# Editing a nanobody against At5g57860

The target was At5g57860, from Streptophytina.

Target sequence: MAMYIRVKRMKTTYFIQCDPTETVLDVKQKLFALIEQPVNNQRLVLMSTEEVLEDSKSLADQKVENDAVVALTLKKDDNEFEDVNIAQPTDFSLS

Starting nanobody, numbered sequentially: QVKLEESGGGLVQAGGSLRLSCAASGRSLSDYSVGWFRQTPGKERELVAAIDPDGSYIHYADSVKGRFTISRDNAKSTVYLQMNSLKPEDTAVYYCAADPWPSLISYWGPGTQVTVSS

Backbone model:
């Protein structure tokens, strides 16, 4: 059964249709087509574990499940990645 | 906090058309990516279509590409799914979900039934 993930950066959520057997590299290639950022400039962080996803491993191997939230950070001029800038759920529980 | 409500579902014959609406209250949808999803009993929800806040990124599932069109009217805080050339396989409960920035939380509507008869 096909799955999807929510790749979030800034104000945009990219709903990426994928398969659990696809690699993170495969997902990054789909993102490259959308945002014109090479794979090497992309870092994906699984928000449920706060772990950086490894390119060569499948989504399933890294516990990426259907409807997962994945932060996308891009490489900056100093060759470092941006910080994740997505609010935790508790930021919206009481306003 | 945003509250979503789907409308426009119903019974339609194969080959027919329906237009679904996802209306928001409480907050504007202008800062939200919105997706349409569908679910049949015993299966997980599947992505049907998605649109980003300014409409520059649009995605369709392969099964609906060329038949369904997602659009948004931010002034009305509404996202639409135009469904043409409907098939019995499109029968499902259709949900919209809004993905606010900056949040891990997605807001879901209660769903609207679409039934396509042969």
């Amino acid at each position: 059964m096909a799955m999807y993930i929510r790749v979030k950066r800034m104000k945009t959520t990219y709903f990426i249709q994928c398969d659990p057997t696809e690699t993170v590299l495969d997902v990054k290639q789909k993102l490259f087509a959308l945002i014109e950022q090479p794979v090497n400039n992309q870092r994906l962080v699984l928000m449920s574990t706060e772990e950086v996803l490894e390119d060569s491993k499948s989504l399933a191997d890294q516990k990426v499940e259907n409807d997962a939230v994945v932060a996308l950070t891009l490489k900056k001029d100093d060759n470092e990645f941006e910080d994740v800038n997505i609010a935790q759920p508790t930021d919206f529980s009481l306003s | 906090q945003v509250k979503l409500e789907e409308s426009g579902g119903g019974l339609v014959q194969a080959g027919g058309s329906l237009r679904l609406s996802c209306a928001a209250s409480g907050r504007s949808l202008s800062d939200y990516s919105v997706g349409w999803f569908r679910q049949t009993p015993g299966k997980e929800r599947e992505l049907v279509a998605a649109i980003d806040p300014d409409g520059s990124y649009i995605h369709y599932a392969d099964s609906v590409k060329g038949r369904f069109t997602i659009s948004r009217d931010n002034a009305k805080s509404t996202v639409y799914l135009q469904m043409n050339s409907l098939k019995p396989e499109d029968t499902a409960v259709y949900y919209c979900a809004a993905d606010p920035w900056p949040s891990l939380i997605s807001y879901w509507g209660p769903g609207t039934q679409v039934t396509v008869s042969s």

All structures and effects described here were predicted by computation, not measured.

## S33T and Y57K

The first mutant, S33T in CDR1 with Y57K in CDR2, was expected to leave affinity about the same. Neither it nor the start could be placed reliably on the target, so contacts offered no explanation. The start remained the running best.

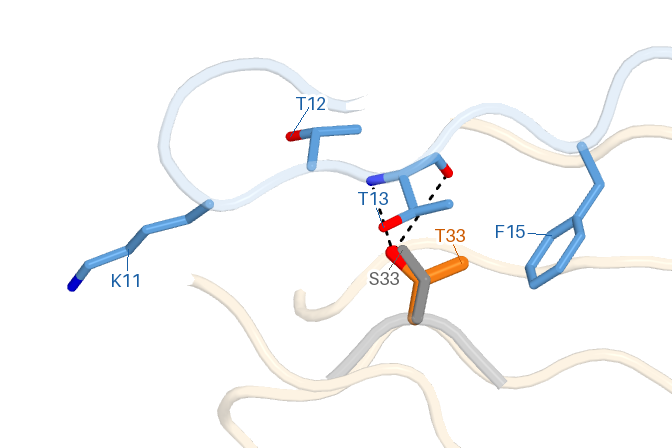
S33T near target Lys11, Thr12, Thr13 and Phe15, with the old side chain gray, the new one orange and target residues blue. Throughout, dashed lines are the polar contacts of just the one model drawn; only those that persist from model to model count as bonds in the text.

## I105Q and S106I

Two CDR3 edits, I105Q and S106I, were expected to enhance affinity and became the running best. A credible pose emerged: Ile106 rested against the target's Arg6 and Phe15, while Gln105 only grazed Arg6. Isoleucine plausibly suited the aromatic ring and arginine's hydrocarbon stem, though neither edit was tested alone.

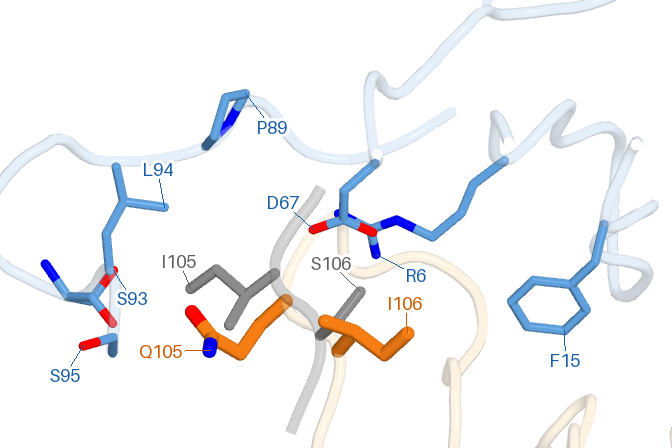
S106I and I105Q, with target residues including Arg6, Phe15 and Asp67.

## P102N

P102N in CDR3 enhanced predicted affinity and was carried forward. Proline had made a backbone hydrogen bond with the target's Ala87, whereas asparagine merely brushed Ala87, Gln88 and Asp91. The contacts did not explain the gain.

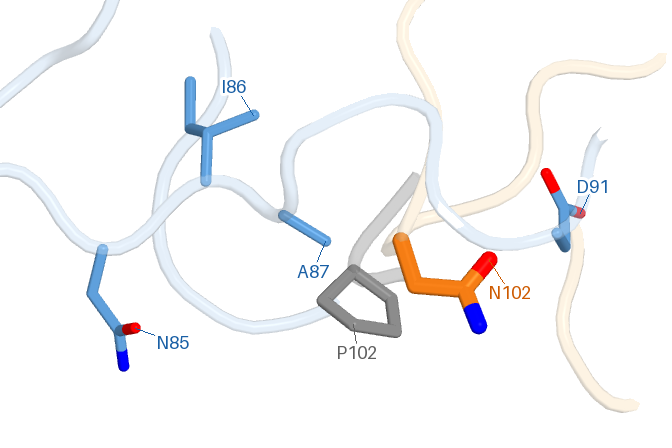
P102N beside target Asn85, Ile86, Ala87 and Asp91.

## D52T

In CDR2, D52T was expected to reduce affinity and was dropped. Aspartate had hydrogen-bonded to the target's Thr12; threonine lay against Thr12 and Tyr14 without that bond. Nearby, the binder's Pro53 and Tyr57 lost contact with target Lys11 and Thr12, respectively, suggesting that the bond helped seat the loop.

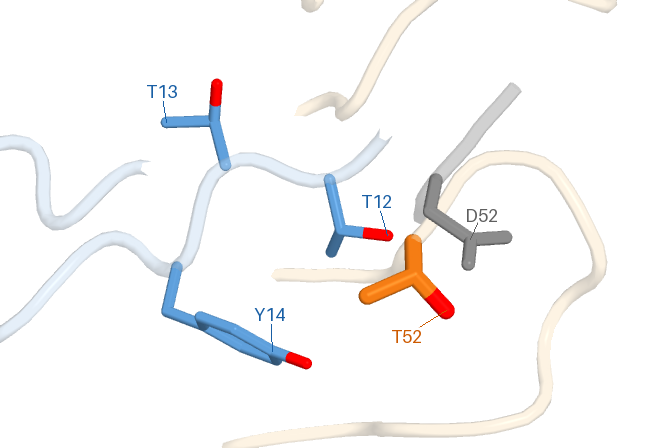
D52T beside target Thr12, Thr13 and Tyr14.

## D52N and S103T

Pairing D52N in CDR2 with S103T in CDR3 was expected to enhance affinity, giving a new running best. Asparagine, shaped like aspartate but uncharged, kept the hydrogen bond to target Thr12. Threonine kept serine's backbone hydrogen bond to target Lys8. These unchanged contacts revealed neither the reason for the gain nor which edit supplied it.

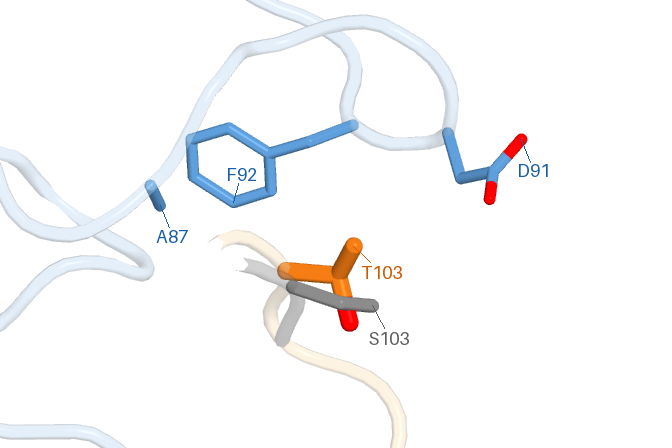
S103T near target Ala87, Asp91 and Phe92.

## H59D and L104F

H59D in CDR2 and L104F in CDR3 made little difference to expected affinity and were not kept. Asp59 met the target's Leu34 more fully than histidine had. Phe104 retained leucine's backbone hydrogen bond to target Arg6 and its packing with Met47 and Val69, while also reaching Ile86 and Ala87. The extra contact brought no net benefit.

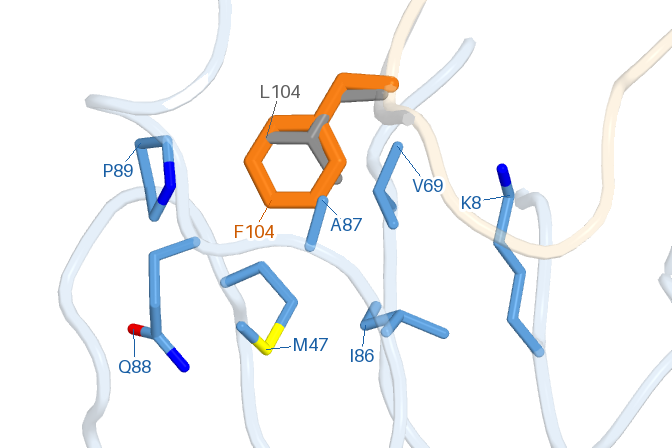
L104F among target residues including Met47, Val69, Ile86 and Ala87.

## L104F and I106T

Combining L104F with I106T in CDR3 was expected to reduce affinity sharply, so the running best stood. Phe104 again preserved leucine's contacts. Thr106 hydrogen-bonded to the target's Arg6 but gave up isoleucine's packing with Arg6 and Phe15. Since the previous mutant had tolerated Phe104, the smaller, polar residue at 106 was the likelier cause.

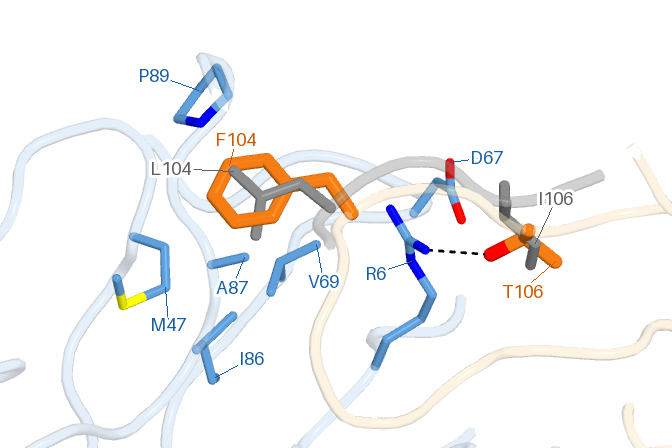
L104F and I106T, with target residues including Arg6, Met47, Asp67 and Val69.

## Y57G and P100I

With Y57G in CDR2 and P100I in CDR3, predicted affinity fell steeply, and both were discarded. Tyrosine had covered the target's Thr12 and Tyr14; glycine, lacking a side chain, scarcely reached Tyr14. The binder's Asn52 also lost its hydrogen bond. Ile100 kept the backbone bond to target Lys8, but removing proline's rigidity may have contributed too.

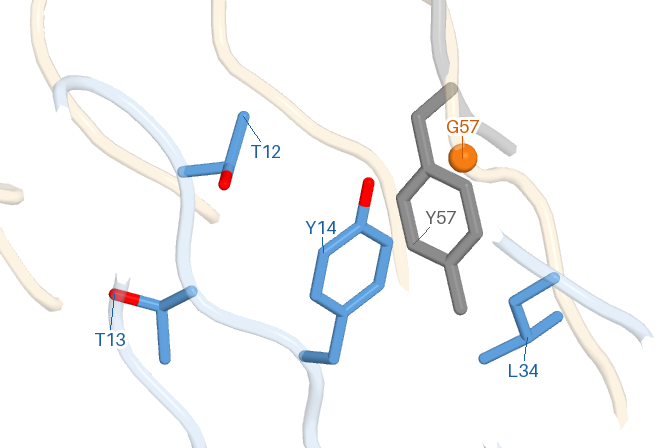
Y57G near target Thr12, Thr13, Tyr14 and Leu34.

## W101V and L104Y

The CDR3 pair W101V and L104Y was expected to reduce affinity and was set aside. Tryptophan had leaned on target Lys11, while valine touched the stretch from Met10 to Thr13. Tyr104 kept leucine's contacts and added others, including a hydrogen bond to target Gln88. However, the binder's Ile106 lost target Phe15, which may have outweighed those additions.

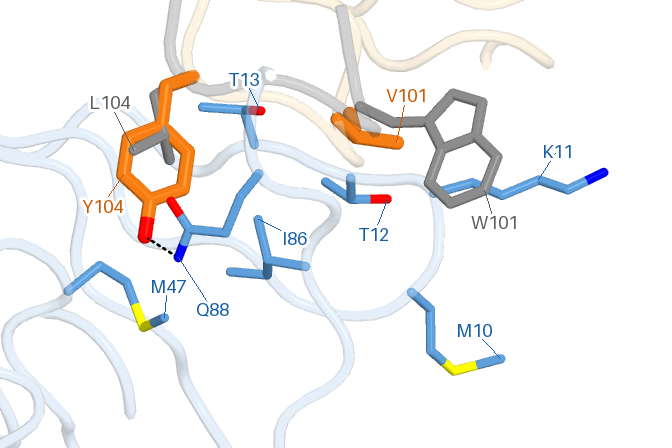
W101V and L104Y, with target residues including Lys11, Met47 and Gln88.

## D99L and L104I

A large reduction in affinity was expected from D99L with L104I, both in CDR3, and neither was retained. Asp99 had formed salt bridges with the target's Arg6 and Lys8 and a hydrogen bond to Thr13. Leucine offered only nonpolar contact with Arg6 and Phe15. Ile104 preserved the contacts at its position, pointing to the lost acid as the probable cause.

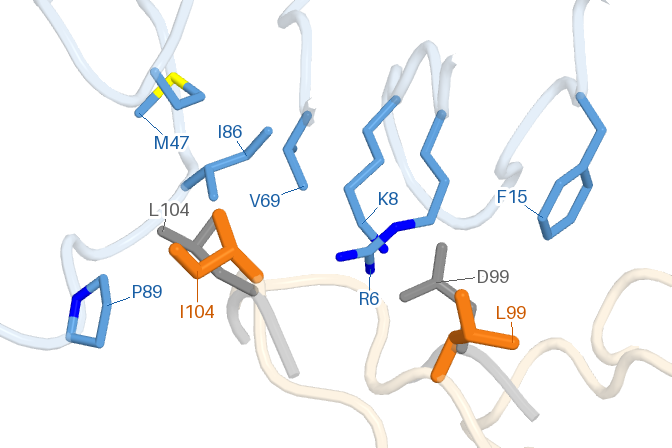
D99L and L104I, with target residues including Arg6, Lys8, Phe15 and Met47.

## N102D

Expected affinity held roughly steady with N102D in CDR3, and the running best kept asparagine. Aspartate replaced glancing contact with target Ile86 and Ala87 with a backbone hydrogen bond to Ala87. Pro102 had made that bond too, so it seemed a poor guide to outcome.

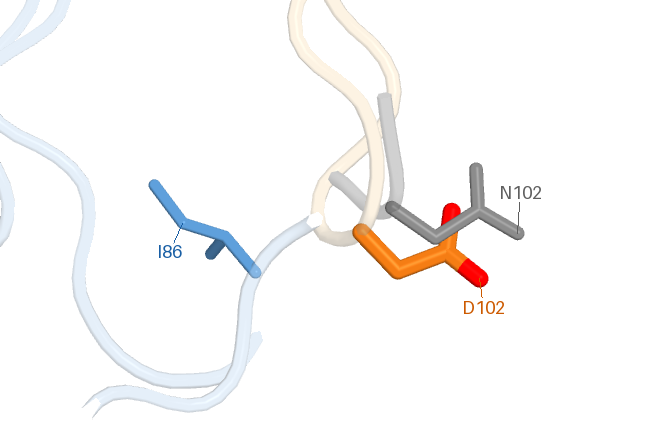
N102D beside target Ile86.

## L104E

L104E in CDR3 was expected to reduce affinity and went no further. Glutamate kept the backbone hydrogen bond to the target's Arg6 but lost the packing with Met47 and Val69. This lone edit suggested that the greasy patch favored a hydrophobic partner over a charged one.

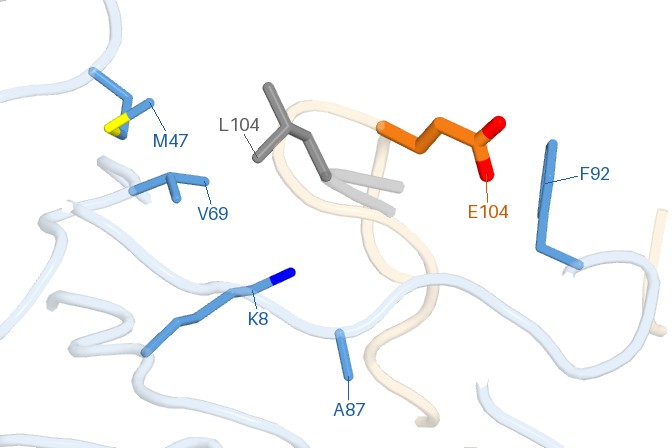
L104E with target residues including Lys8, Met47 and Val69.

## N52Q and N102G

Together, N52Q in CDR2 and N102G in CDR3 greatly reduced predicted affinity and were left behind. Glutamine, one carbon longer than asparagine, touched target Thr12 without hydrogen-bonding to it. As with D52T, the binder's Pro53 and Tyr57 lost contacts. Gly102 remained peripheral, though its flexibility could have added to the cost.

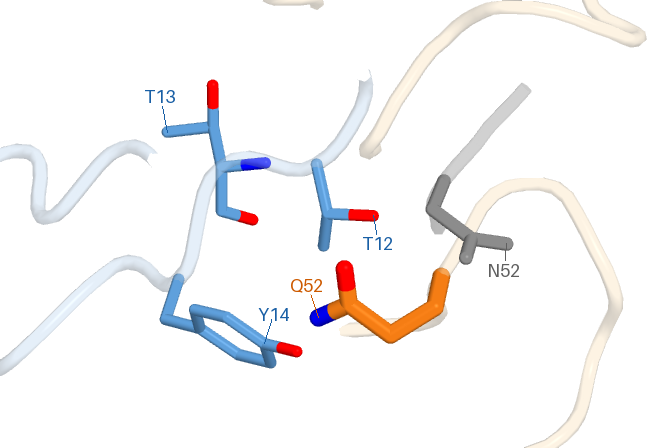
N52Q beside target Thr12, Thr13 and Tyr14.

## P53N and W101Q

The mutant carrying P53N in CDR2 and W101Q in CDR3 was expected to reduce affinity substantially and was not adopted. Both original rings had rested against the target's Lys11. Asn53 hardly reached it, although Gln101 kept contact and hydrogen-bonded to its backbone. The binder's Asn52 lost its bond to target Thr12, suggesting that CDR2 had shifted.

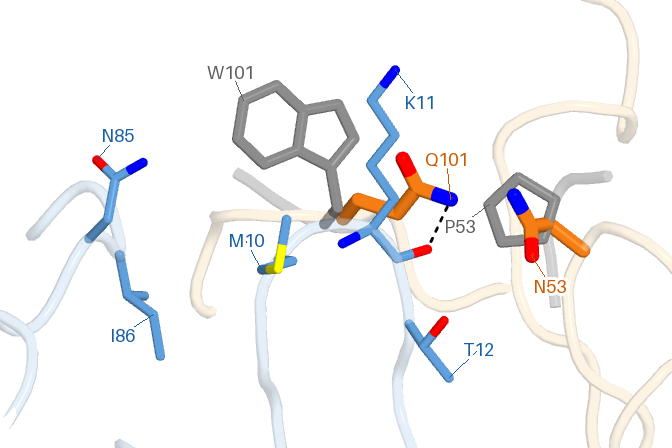
P53N and W101Q, with target residues including Met10, Lys11 and Thr12.

## D99Q

On its own, D99Q in CDR3 was expected to reduce affinity severely, leaving the running best unchanged. Neutral glutamine hydrogen-bonded to the target's Arg6, but the salt bridges to Arg6 and Lys8 and the hydrogen bond to Thr13 disappeared. Polarity alone apparently could not replace aspartate's charge and fit.

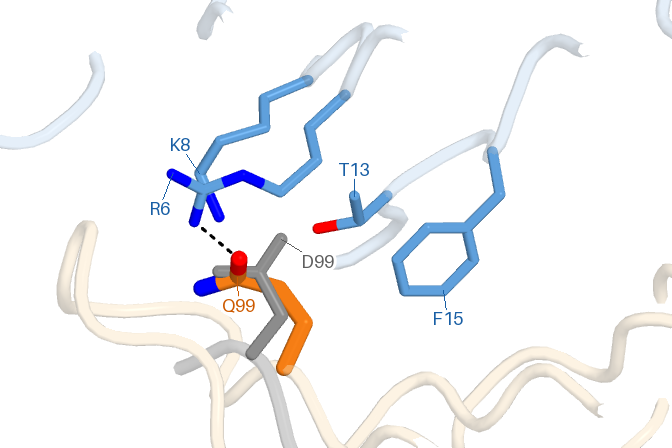
D99Q among target Arg6, Lys8, Thr13 and Phe15.

## S33D and I106L

S33D in CDR1 with I106L in CDR3 brought a large drop in expected affinity, and neither was kept. Asp33 retained serine's hydrogen bond to the backbone of target Thr13 and added another to that residue. Leu106 stayed on target Arg6 but left Phe15 for Tyr4 and Asp67. Losing Phe15 echoed I106T, though crowding by the charged Asp33 was also possible.

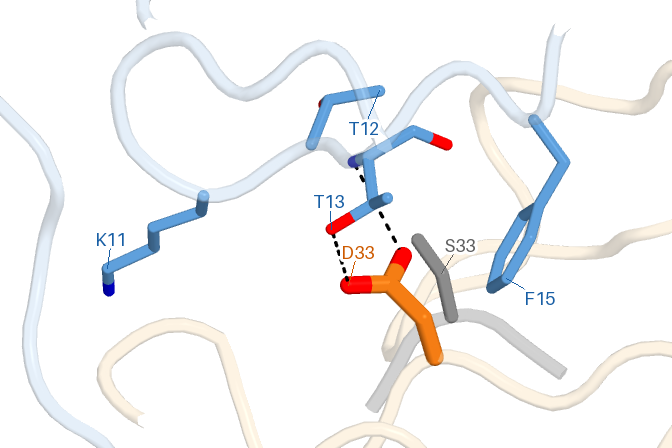
S33D near target Lys11, Thr12, Thr13 and Phe15.

## What this target wants from a binder

The overall best design carried D52N, P102N, S103T, I105Q and S106I. It was expected to enhance affinity greatly over the start, and its interface was predicted with moderate confidence.

Final sequence: QVKLEESGGGLVQAGGSLRLSCAASGRSLSDYSVGWFRQTPGKERELVAAINPDGSYIHYADSVKGRFTISRDNAKSTVYLQMNSLKPEDTAVYYCAADPWNTLQIYWGPGTQVTVSS

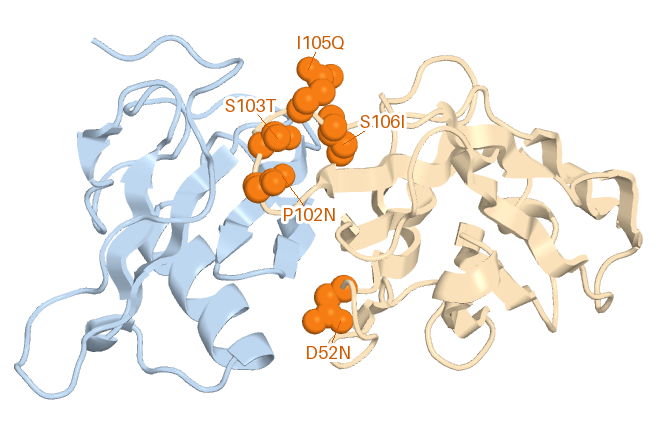
The final complex, with the target pale blue, the binder pale orange and side chains that differ from the start as orange spheres.

In CDR3, the predictions favored aspartate at 99, facing the target's Arg6 and Lys8, and a hydrophobic residue such as leucine at 104, against Met47 and Val69. Isoleucine at 106 covered target Arg6 and Phe15, although its role was seen only in paired edits. Position 102 accepted asparagine or aspartate. The binder's backbone at 100, 103 and 104 supplied hydrogen bonds to target Lys8 and Arg6.

In CDR2, they favored a short side chain at 52 able to hydrogen-bond to target Thr12, with asparagine in the best design. The rings of the binder's Pro53, Tyr57 and Trp101 lay along the target strand around Lys11 to Tyr14, and Ser33 bonded to its backbone. The binder's Ala50 and framework residues Phe37 and Leu47, never varied, gathered around target Phe15.

The predictions argued against neutralizing position 99, putting an acid at 104, losing the hydrogen bond from 52, or drawing 106 away from target Phe15. New contacts elsewhere did not make up for those losses.